The target is glutaredoxin, with the sequence: MIEIYGIPKEAYHCYGCISAMKLLDDLGIPYTLKPVFKQVGVDIIPDRDMIEELAGRLNSKSLRFVYPQIFINNEHIGGYKELRAIYDY

The starting nanobody, numbered sequentially along its chain, is: QVQLVESGGGLVQPGGSLRLSCAASGFTGSIDKLAWFRQAPGKEREGVSWLNVETGRPTYVDSVKDRFTISRHNANNTVYLQMNMLKPEDTAIYYCAAYLFERRSFSFVLDFYWGQGTQVTVSS

Predicted complex (target, then binder):
């Protein structure tokens, strides 16, 4: 089970988020995107509830994170670089 | 230290007005958006209004459109919410928020801050 906390491209262009999803899509590996922005009216704003969920999983006092943040079977592995090291070899 | 300090809340009669202020300080990067959120008792926190700092474009949720005005004073990162024609449904704790964005080669940094909130009560 792979979970990606990331930024939907409609909000901001997150190269690492896009690359992680493309890598897994190309390999046919399922994952859940957990977007840290949500739609409010015609705009997209940070999803504090999702960001606090991530903070809880990382045991972090801060809501400042680098994205993407990736979990495999509930284990935090890091971002795109770490995912690529696992699957692109 | 990043600080967001709200003020201007209080008790007001229906149809009345309040002006909320949020003083933002201690930021080391460029602020992308300044925003107001609110949370009524027993309800989820919801966005009210936000301001794109680069363009100056304001955005409002439908329930406050034409009654509330978000503004910013002279690039000093003080944001205001002018609330007119207040209704009992506007009763909530109002929070100021700021978003900072940094793109990197393989990652994206999002910094997100809330104030402590200021109570607005609209009651006869």

All structures and binding effects described here are computed predictions, not experimental measurements.

The first mutant changes binder Thr59 to His in CDR2, where the threonine hydrogen-bonds to target Asp43. Relative to the starting design, which serves as the baseline, the mutation is predicted to be neutral for binding. Histidine makes the same hydrogen bond and so appears to add nothing. Thr59 stays.

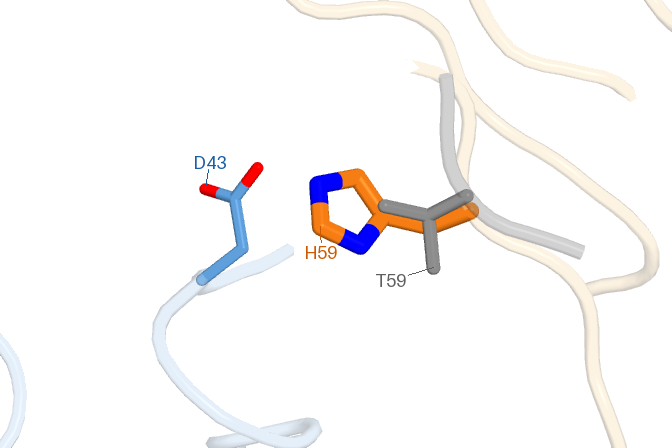
Thr59 to His beside target Asp43, with the old side chain in gray, the new one in orange and the target in blue. Dashes in these pictures mark polar contacts in a single prediction; some don't hold up in repeat predictions, and the text doesn't count them.

Leu110 to Pro alters a CDR3 residue that rests against target Phe37, Pro46 and Tyr67 and shares a backbone hydrogen bond with target Phe65. As a result, predicted affinity decreases, and leucine is kept. No reliable bound structure emerges, but proline lacks an amide hydrogen and constrains the chain, so it plausibly disrupts the backbone pairing.

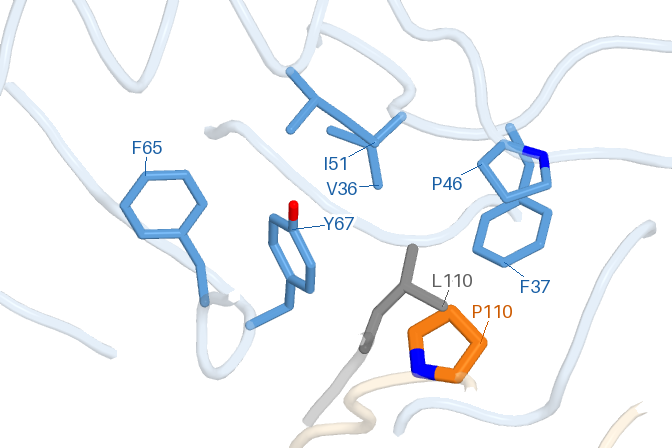
Leu110 to Pro among target Phe37, Pro46, Phe65 and Tyr67.

Phe106 to Asp replaces a CDR3 ring lying against target Tyr15 and Tyr80. Modelled binding strength is higher than for the baseline. Asp106 forms a backbone hydrogen bond with target Gly16, and binder Glu102 gains a salt bridge to target Arg64, though some packing is lost elsewhere. The smaller residue may let the loop settle more favorably. This mutant becomes the baseline.

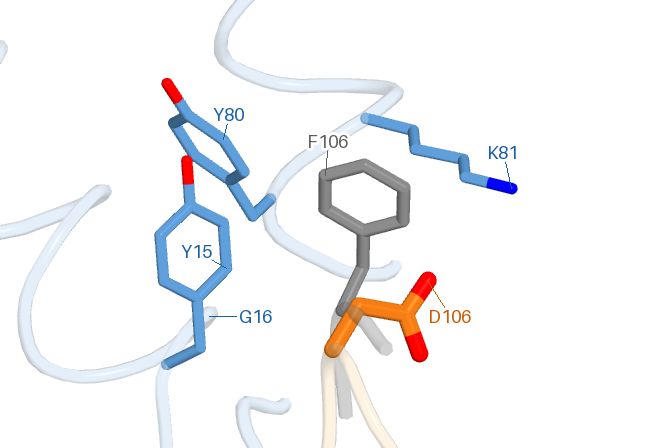
Phe106 to Asp with target Tyr15, Gly16, Tyr80 and Lys81.

The next mutant combines Thr59 to Lys, Leu110 to Val and Phe112 to Asn. On the target, Thr59 contacts Asp43, Leu110 now also reaches Ile51, and Phe112 of CDR3 touches Arg48, Ile51 and Leu63. The change is neutral for computed binding and is not adopted. Lys59 forms a salt bridge with target Asp43 and a hydrogen bond to the backbone of target Val42. Val110 keeps the backbone pairing but loses Ile51, while Asn112 hardly reaches the target. Gains and losses may cancel.

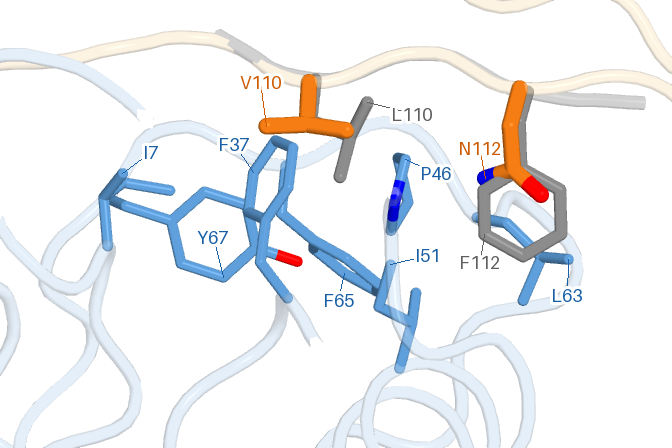
Leu110 to Val and Phe112 to Asn near target Phe37, Ile51, Leu63 and Phe65.

Thr59 to Ser removes a methyl group from the residue that touches and hydrogen-bonds to target Asp43. The mutation is expected to be detrimental to binding relative to the baseline, and is dropped. Serine makes almost no contact with Asp43. Threonine, histidine and lysine all engage this carboxylate, which suggests that maintaining the contact matters more than having a hydroxyl.

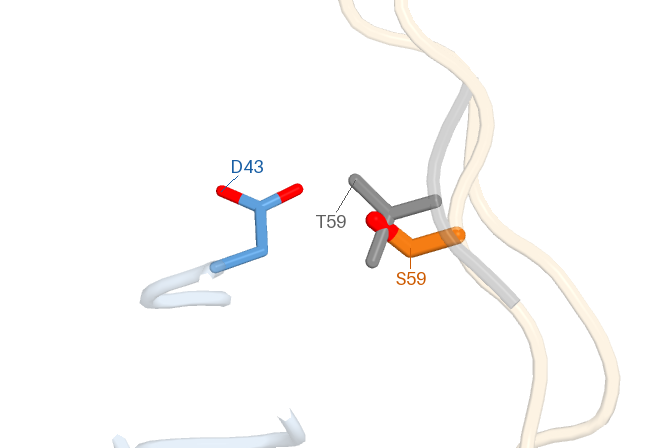
Thr59 to Ser beside target Asp43.

In CDR1, Lys33 to Tyr replaces a residue that forms a salt bridge with target Asp43. Predicted affinity increases greatly as a result. The tyrosine both hydrogen-bonds to Asp43 and lies against it, and binder Trp50 gains the same two interactions. A ring with a polar tip may suit this site better than a flexible charge does. The mutation joins Asp106 in the baseline.

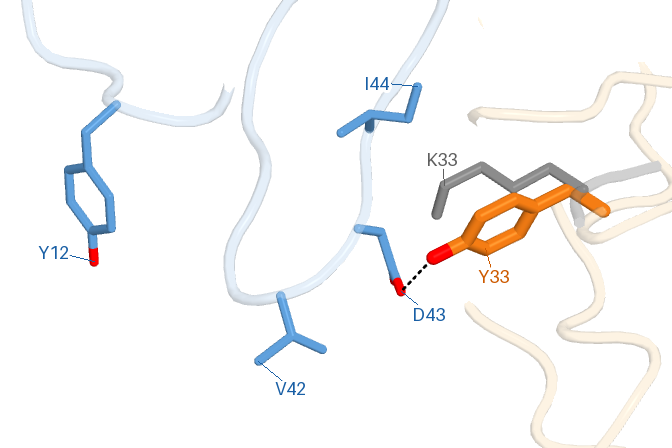
Lys33 to Tyr with target Tyr12, Val42, Asp43 and Ile44.

Tyr99 to Ile changes a CDR3 residue that contacts target Ile44 and Pro46 and hydrogen-bonds to the Ile44 backbone. Computed binding strength is far lower than for the baseline, which stands. Isoleucine touches only Pro46, and binder Tyr33 and Trp50 each lose an interaction with target Asp43. In this pose, Tyr99 seems to help hold the binder against the target strand.

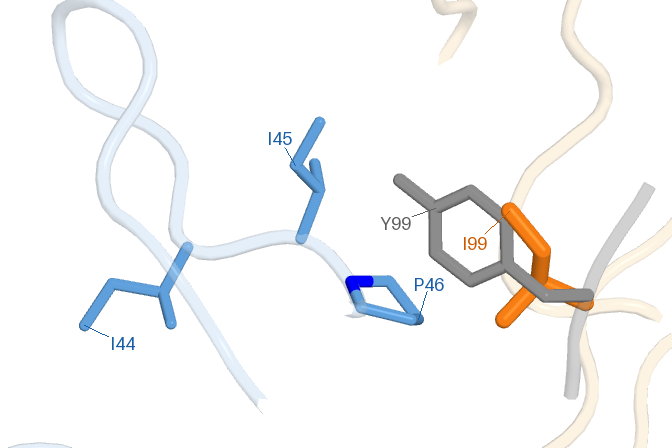
Tyr99 to Ile against target Ile44, Ile45 and Pro46.

Tyr33 to Ile, Ser107 to Tyr and Asp111 to Met are made together. Tyr33 engages target Asp43; in CDR3, Ser107 only grazes target His13, Cys14, Val66 and Tyr67, and Asp111 pairs with the charge of target Arg64. The change severely hurts predicted binding and is discarded. The new residues touch target Pro46, Val66 and Arg64, respectively. Losing the salt bridge and hydrogen bonds to Asp43 may contribute, but no single mutation can be blamed.

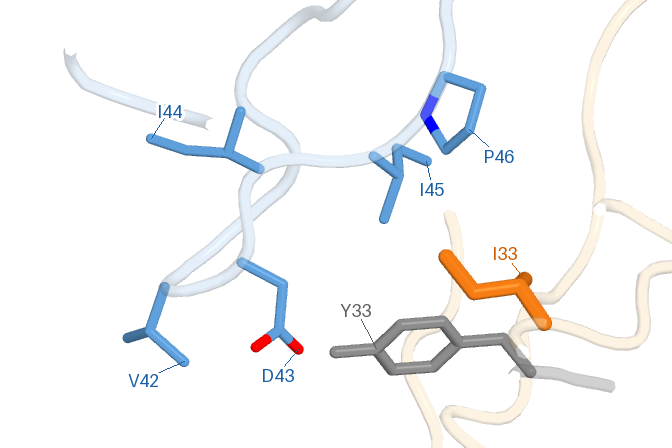
Tyr33 to Ile along target Val42 through Pro46.

Asp111 to Ser removes the charge that pairs with target Arg64. Relative to the baseline, the mutation is predicted to be neutral for binding. Serine still touches Arg64 and hydrogen-bonds to it, which apparently substitutes for the salt bridge. The baseline is unchanged.

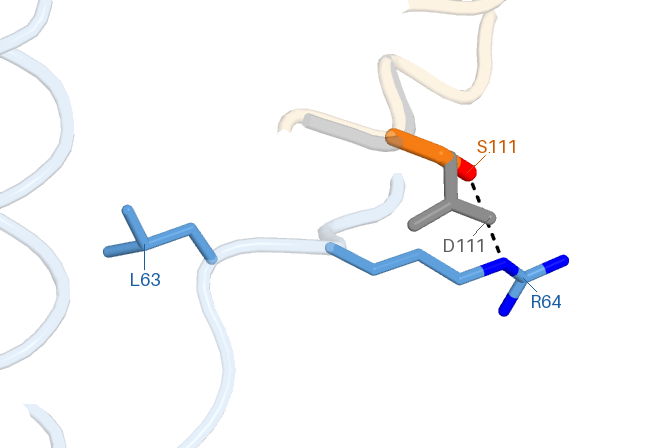
Asp111 to Ser beside target Leu63 and Arg64.

Another mutant carries Tyr33 to Pro, Tyr99 to Asn and Phe101 to Ser. The tyrosines hydrogen-bond to target Asp43 and Ile44, and Phe101 of CDR3 contacts target His13, Phe37 and Ile44. As a result of these mutations, modelled affinity falls sharply, and they are set aside. The binder cannot be placed with confidence. Removing three aromatic rings probably strips away too much contact surface, although the individual effects are unresolved.

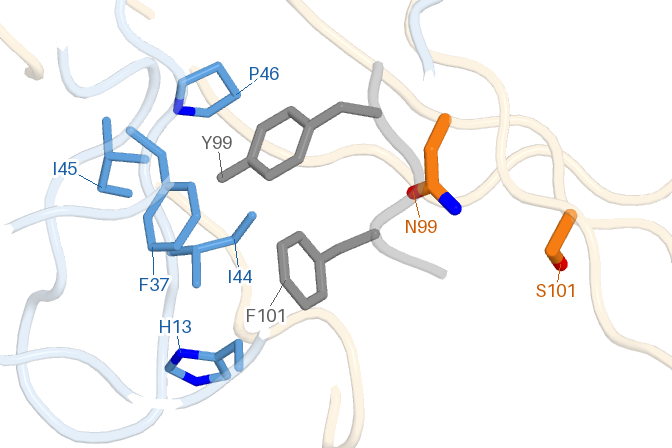
Tyr99 to Asn and Phe101 to Ser, superimposed on the earlier design's pose, near target His13, Phe37, Ile44 and Pro46.

Tyr99 to Ile is next combined with Phe101 to Ile and Phe112 to Trp. Tyr99 and Phe101 both contact target Ile44, while Phe112 rests on target Pro46 and Arg48. Predicted binding strength is far below that of the baseline, which is retained. Trp112 adds target Ile51 and Ile101 meets target Tyr12 and Phe37, but neither isoleucine reaches Ile44, and binder Tyr33 leaves target Asp43. A disturbed hold on that strand is again a possible cause.

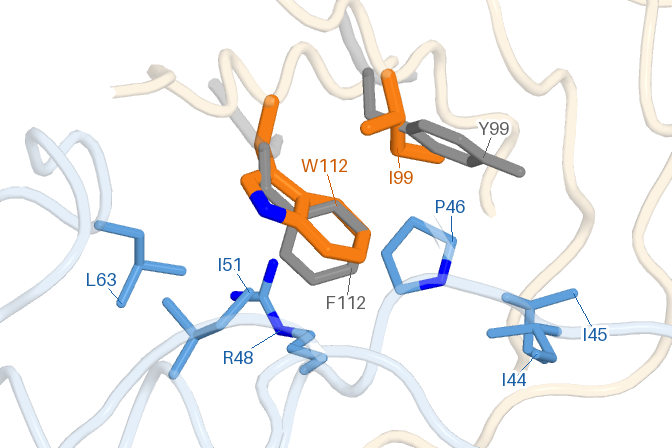
Phe112 to Trp and Tyr99 to Ile with target Ile44, Pro46, Arg48 and Ile51.

Ser105 to Asp places a charge at a CDR3 position that only brushes target Tyr15. The change is neutral for computed binding. Aspartate is equally peripheral, so its charge probably finds no partner. Ser105 stays.

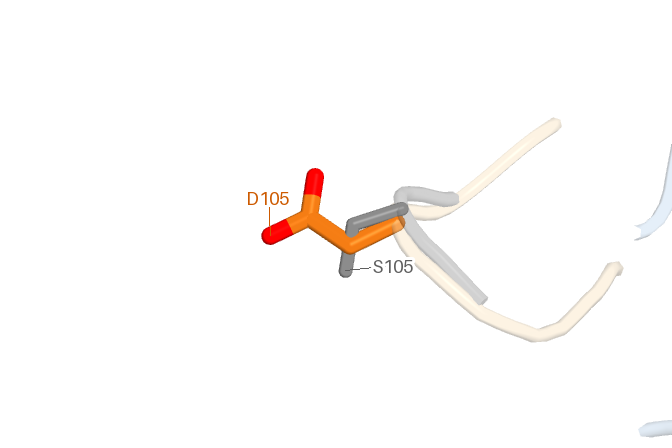
Ser105 to Asp, with no target residue near enough to be drawn.

The next mutant joins Tyr99 to Ile, Ser107 to Leu and Asp111 to Ser. Tyr99 holds target Ile44 and Pro46, Ser107 scarcely meets the target, and Asp111 pairs with target Arg64. The combination is expected to be beneficial for binding relative to the baseline. The pose shifts: Ile99 touches target Pro46, Leu107 lies against target Val66, and Ser111 hydrogen-bonds to Arg64, while binder Tyr33 moves from target Asp43 to Tyr12 and Pro46. Alone, Ile99 is strongly unfavorable and Ser111 neutral, so the mutations appear to depend on one another, perhaps because the new pose no longer needs the Tyr99 hydrogen bond. Leu107 is not tested alone. All three enter the baseline.

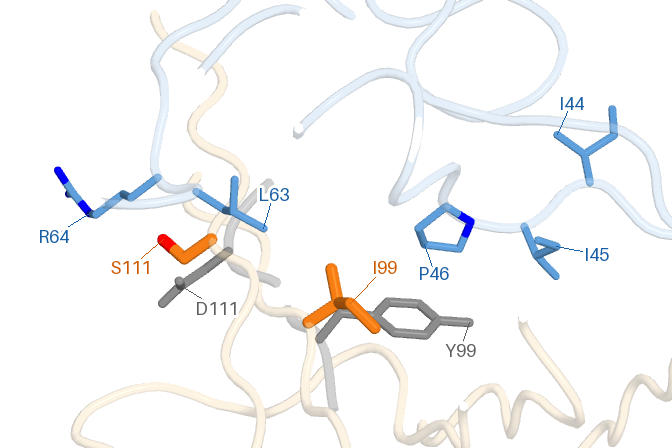
Tyr99 to Ile and Asp111 to Ser with target Ile44, Pro46, Leu63 and Arg64.

Phe108 to Leu alters a CDR3 residue that nestles against target Ile7, Tyr12 and Cys14 and pairs its backbone with target Tyr67. As a result, predicted affinity drops steeply, and phenylalanine is kept. Leucine instead contacts target Phe37 and Tyr67, and its backbone bond moves to target Phe65. The larger, flat ring may be needed to keep the loop in register.

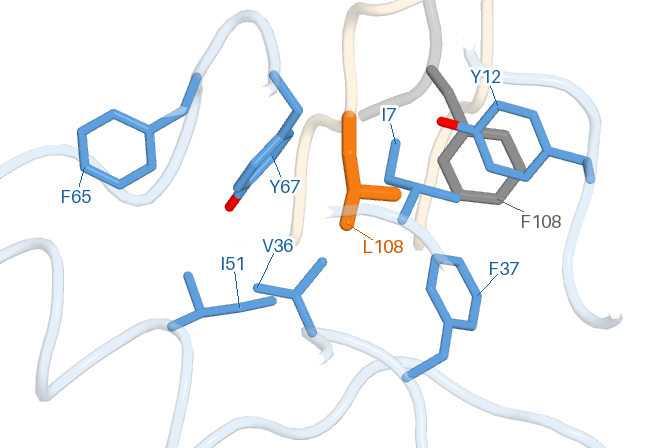
Phe108 to Leu, with the old binder superimposed on the new pose, among target Ile7, Tyr12, Phe37, Phe65 and Tyr67.

Phe108 to Tyr adds a hydroxyl to the same ring beside target Ile7, Tyr12 and Cys14. Modelled binding strength is much lower than for the baseline, so Phe108 remains. There is no dependable complex to inspect, but this largely nonpolar site may offer neither room nor a hydrogen-bond partner for the hydroxyl.

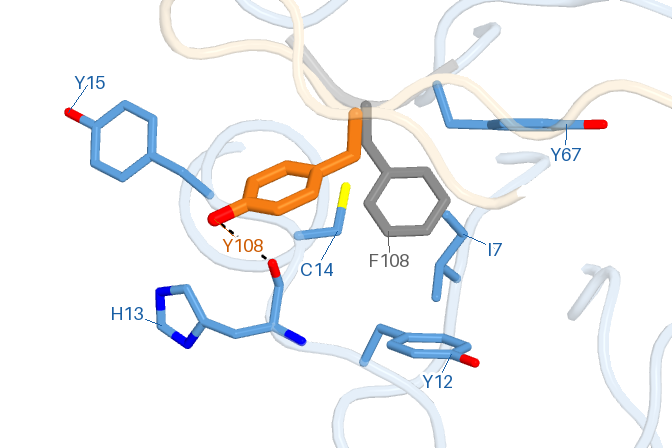
Phe108 to Tyr among target Ile7, Tyr12, Cys14 and Tyr67.

Tyr33 to Gly, Arg57 to Tyr and Glu102 to His are introduced together. Tyr33 rests on target Tyr12 and Pro46, while Arg57 in CDR2 and Glu102 in CDR3 form salt bridges with target Asp43 and Arg64, respectively. The change greatly hurts predicted binding and is not kept. The bound arrangement is uncertain; removing a ring and both charge pairs could explain the result, but their shares cannot be separated.

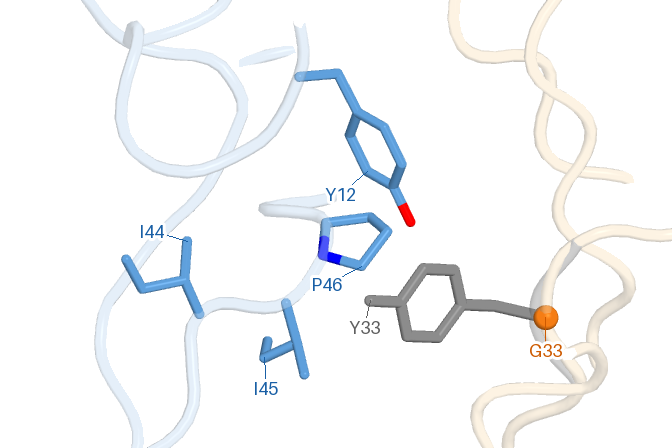
Tyr33 to Gly, superimposed on the earlier design's pose, near target Tyr12, Ile44, Ile45 and Pro46.

Pro58 to Arg changes a CDR2 residue in marginal contact with target Asp43. Relative to the baseline, the mutation is predicted to be neutral for binding. Despite its complementary charge, arginine hardly touches Asp43 either, presumably because it is poorly placed to reach it. Pro58 stays.

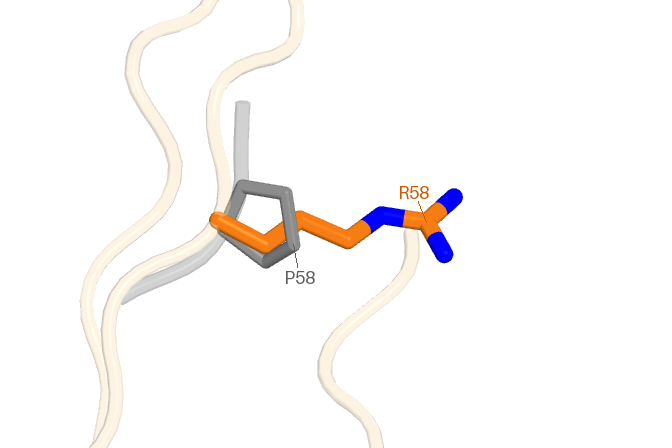
Pro58 to Arg, with no target residue near enough to be drawn.

The best design overall, predicted to bind far better than the starting nanobody, carries Lys33 to Tyr, Tyr99 to Ile, Phe106 to Asp, Ser107 to Leu and Asp111 to Ser: QVQLVESGGGLVQPGGSLRLSCAASGFTGSIDYLAWFRQAPGKEREGVSWLNVETGRPTYVDSVKDRFTISRHNANNTVYLQMNMLKPEDTAIYYCAAILFERRSDLFVLSFYWGQGTQVTVSS

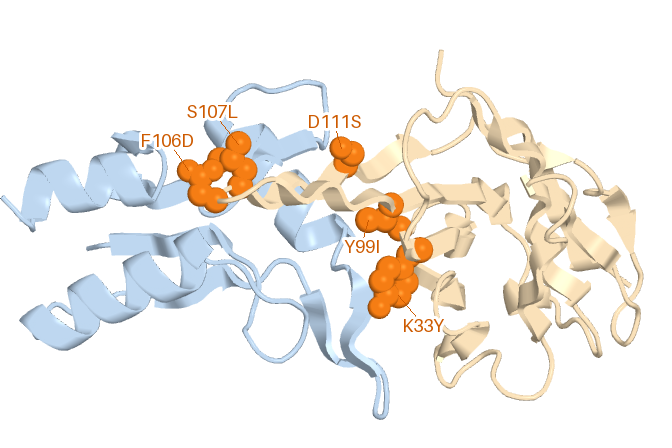
The final complex, with glutaredoxin in pale blue, the nanobody in pale orange and the side chains that differ from the start as orange spheres.

Against this glutaredoxin, the predictions favor a CDR3 that pairs its backbone with target Tyr67, Phe65 and Leu63 through binder positions 108, 110 and 112. They favor phenylalanine at 108, an aliphatic residue with a free backbone amide at 110, and aspartate over phenylalanine at 106. Tyrosine is preferred at 33, while binder Arg57 and Thr59 supply polar partners for target Asp43. Target Arg64 is met by binder Glu102 and by position 111, where a hydrogen bond seems sufficient. Isoleucine at 99 is favored only alongside Leu107 and Ser111, in the shifted pose, and added charges at the peripheral positions 58 and 105 bring no benefit. The predictions argue against proline at 110, leucine or tyrosine at 108, serine at 59, and removing several aromatic contacts or salt bridges at once.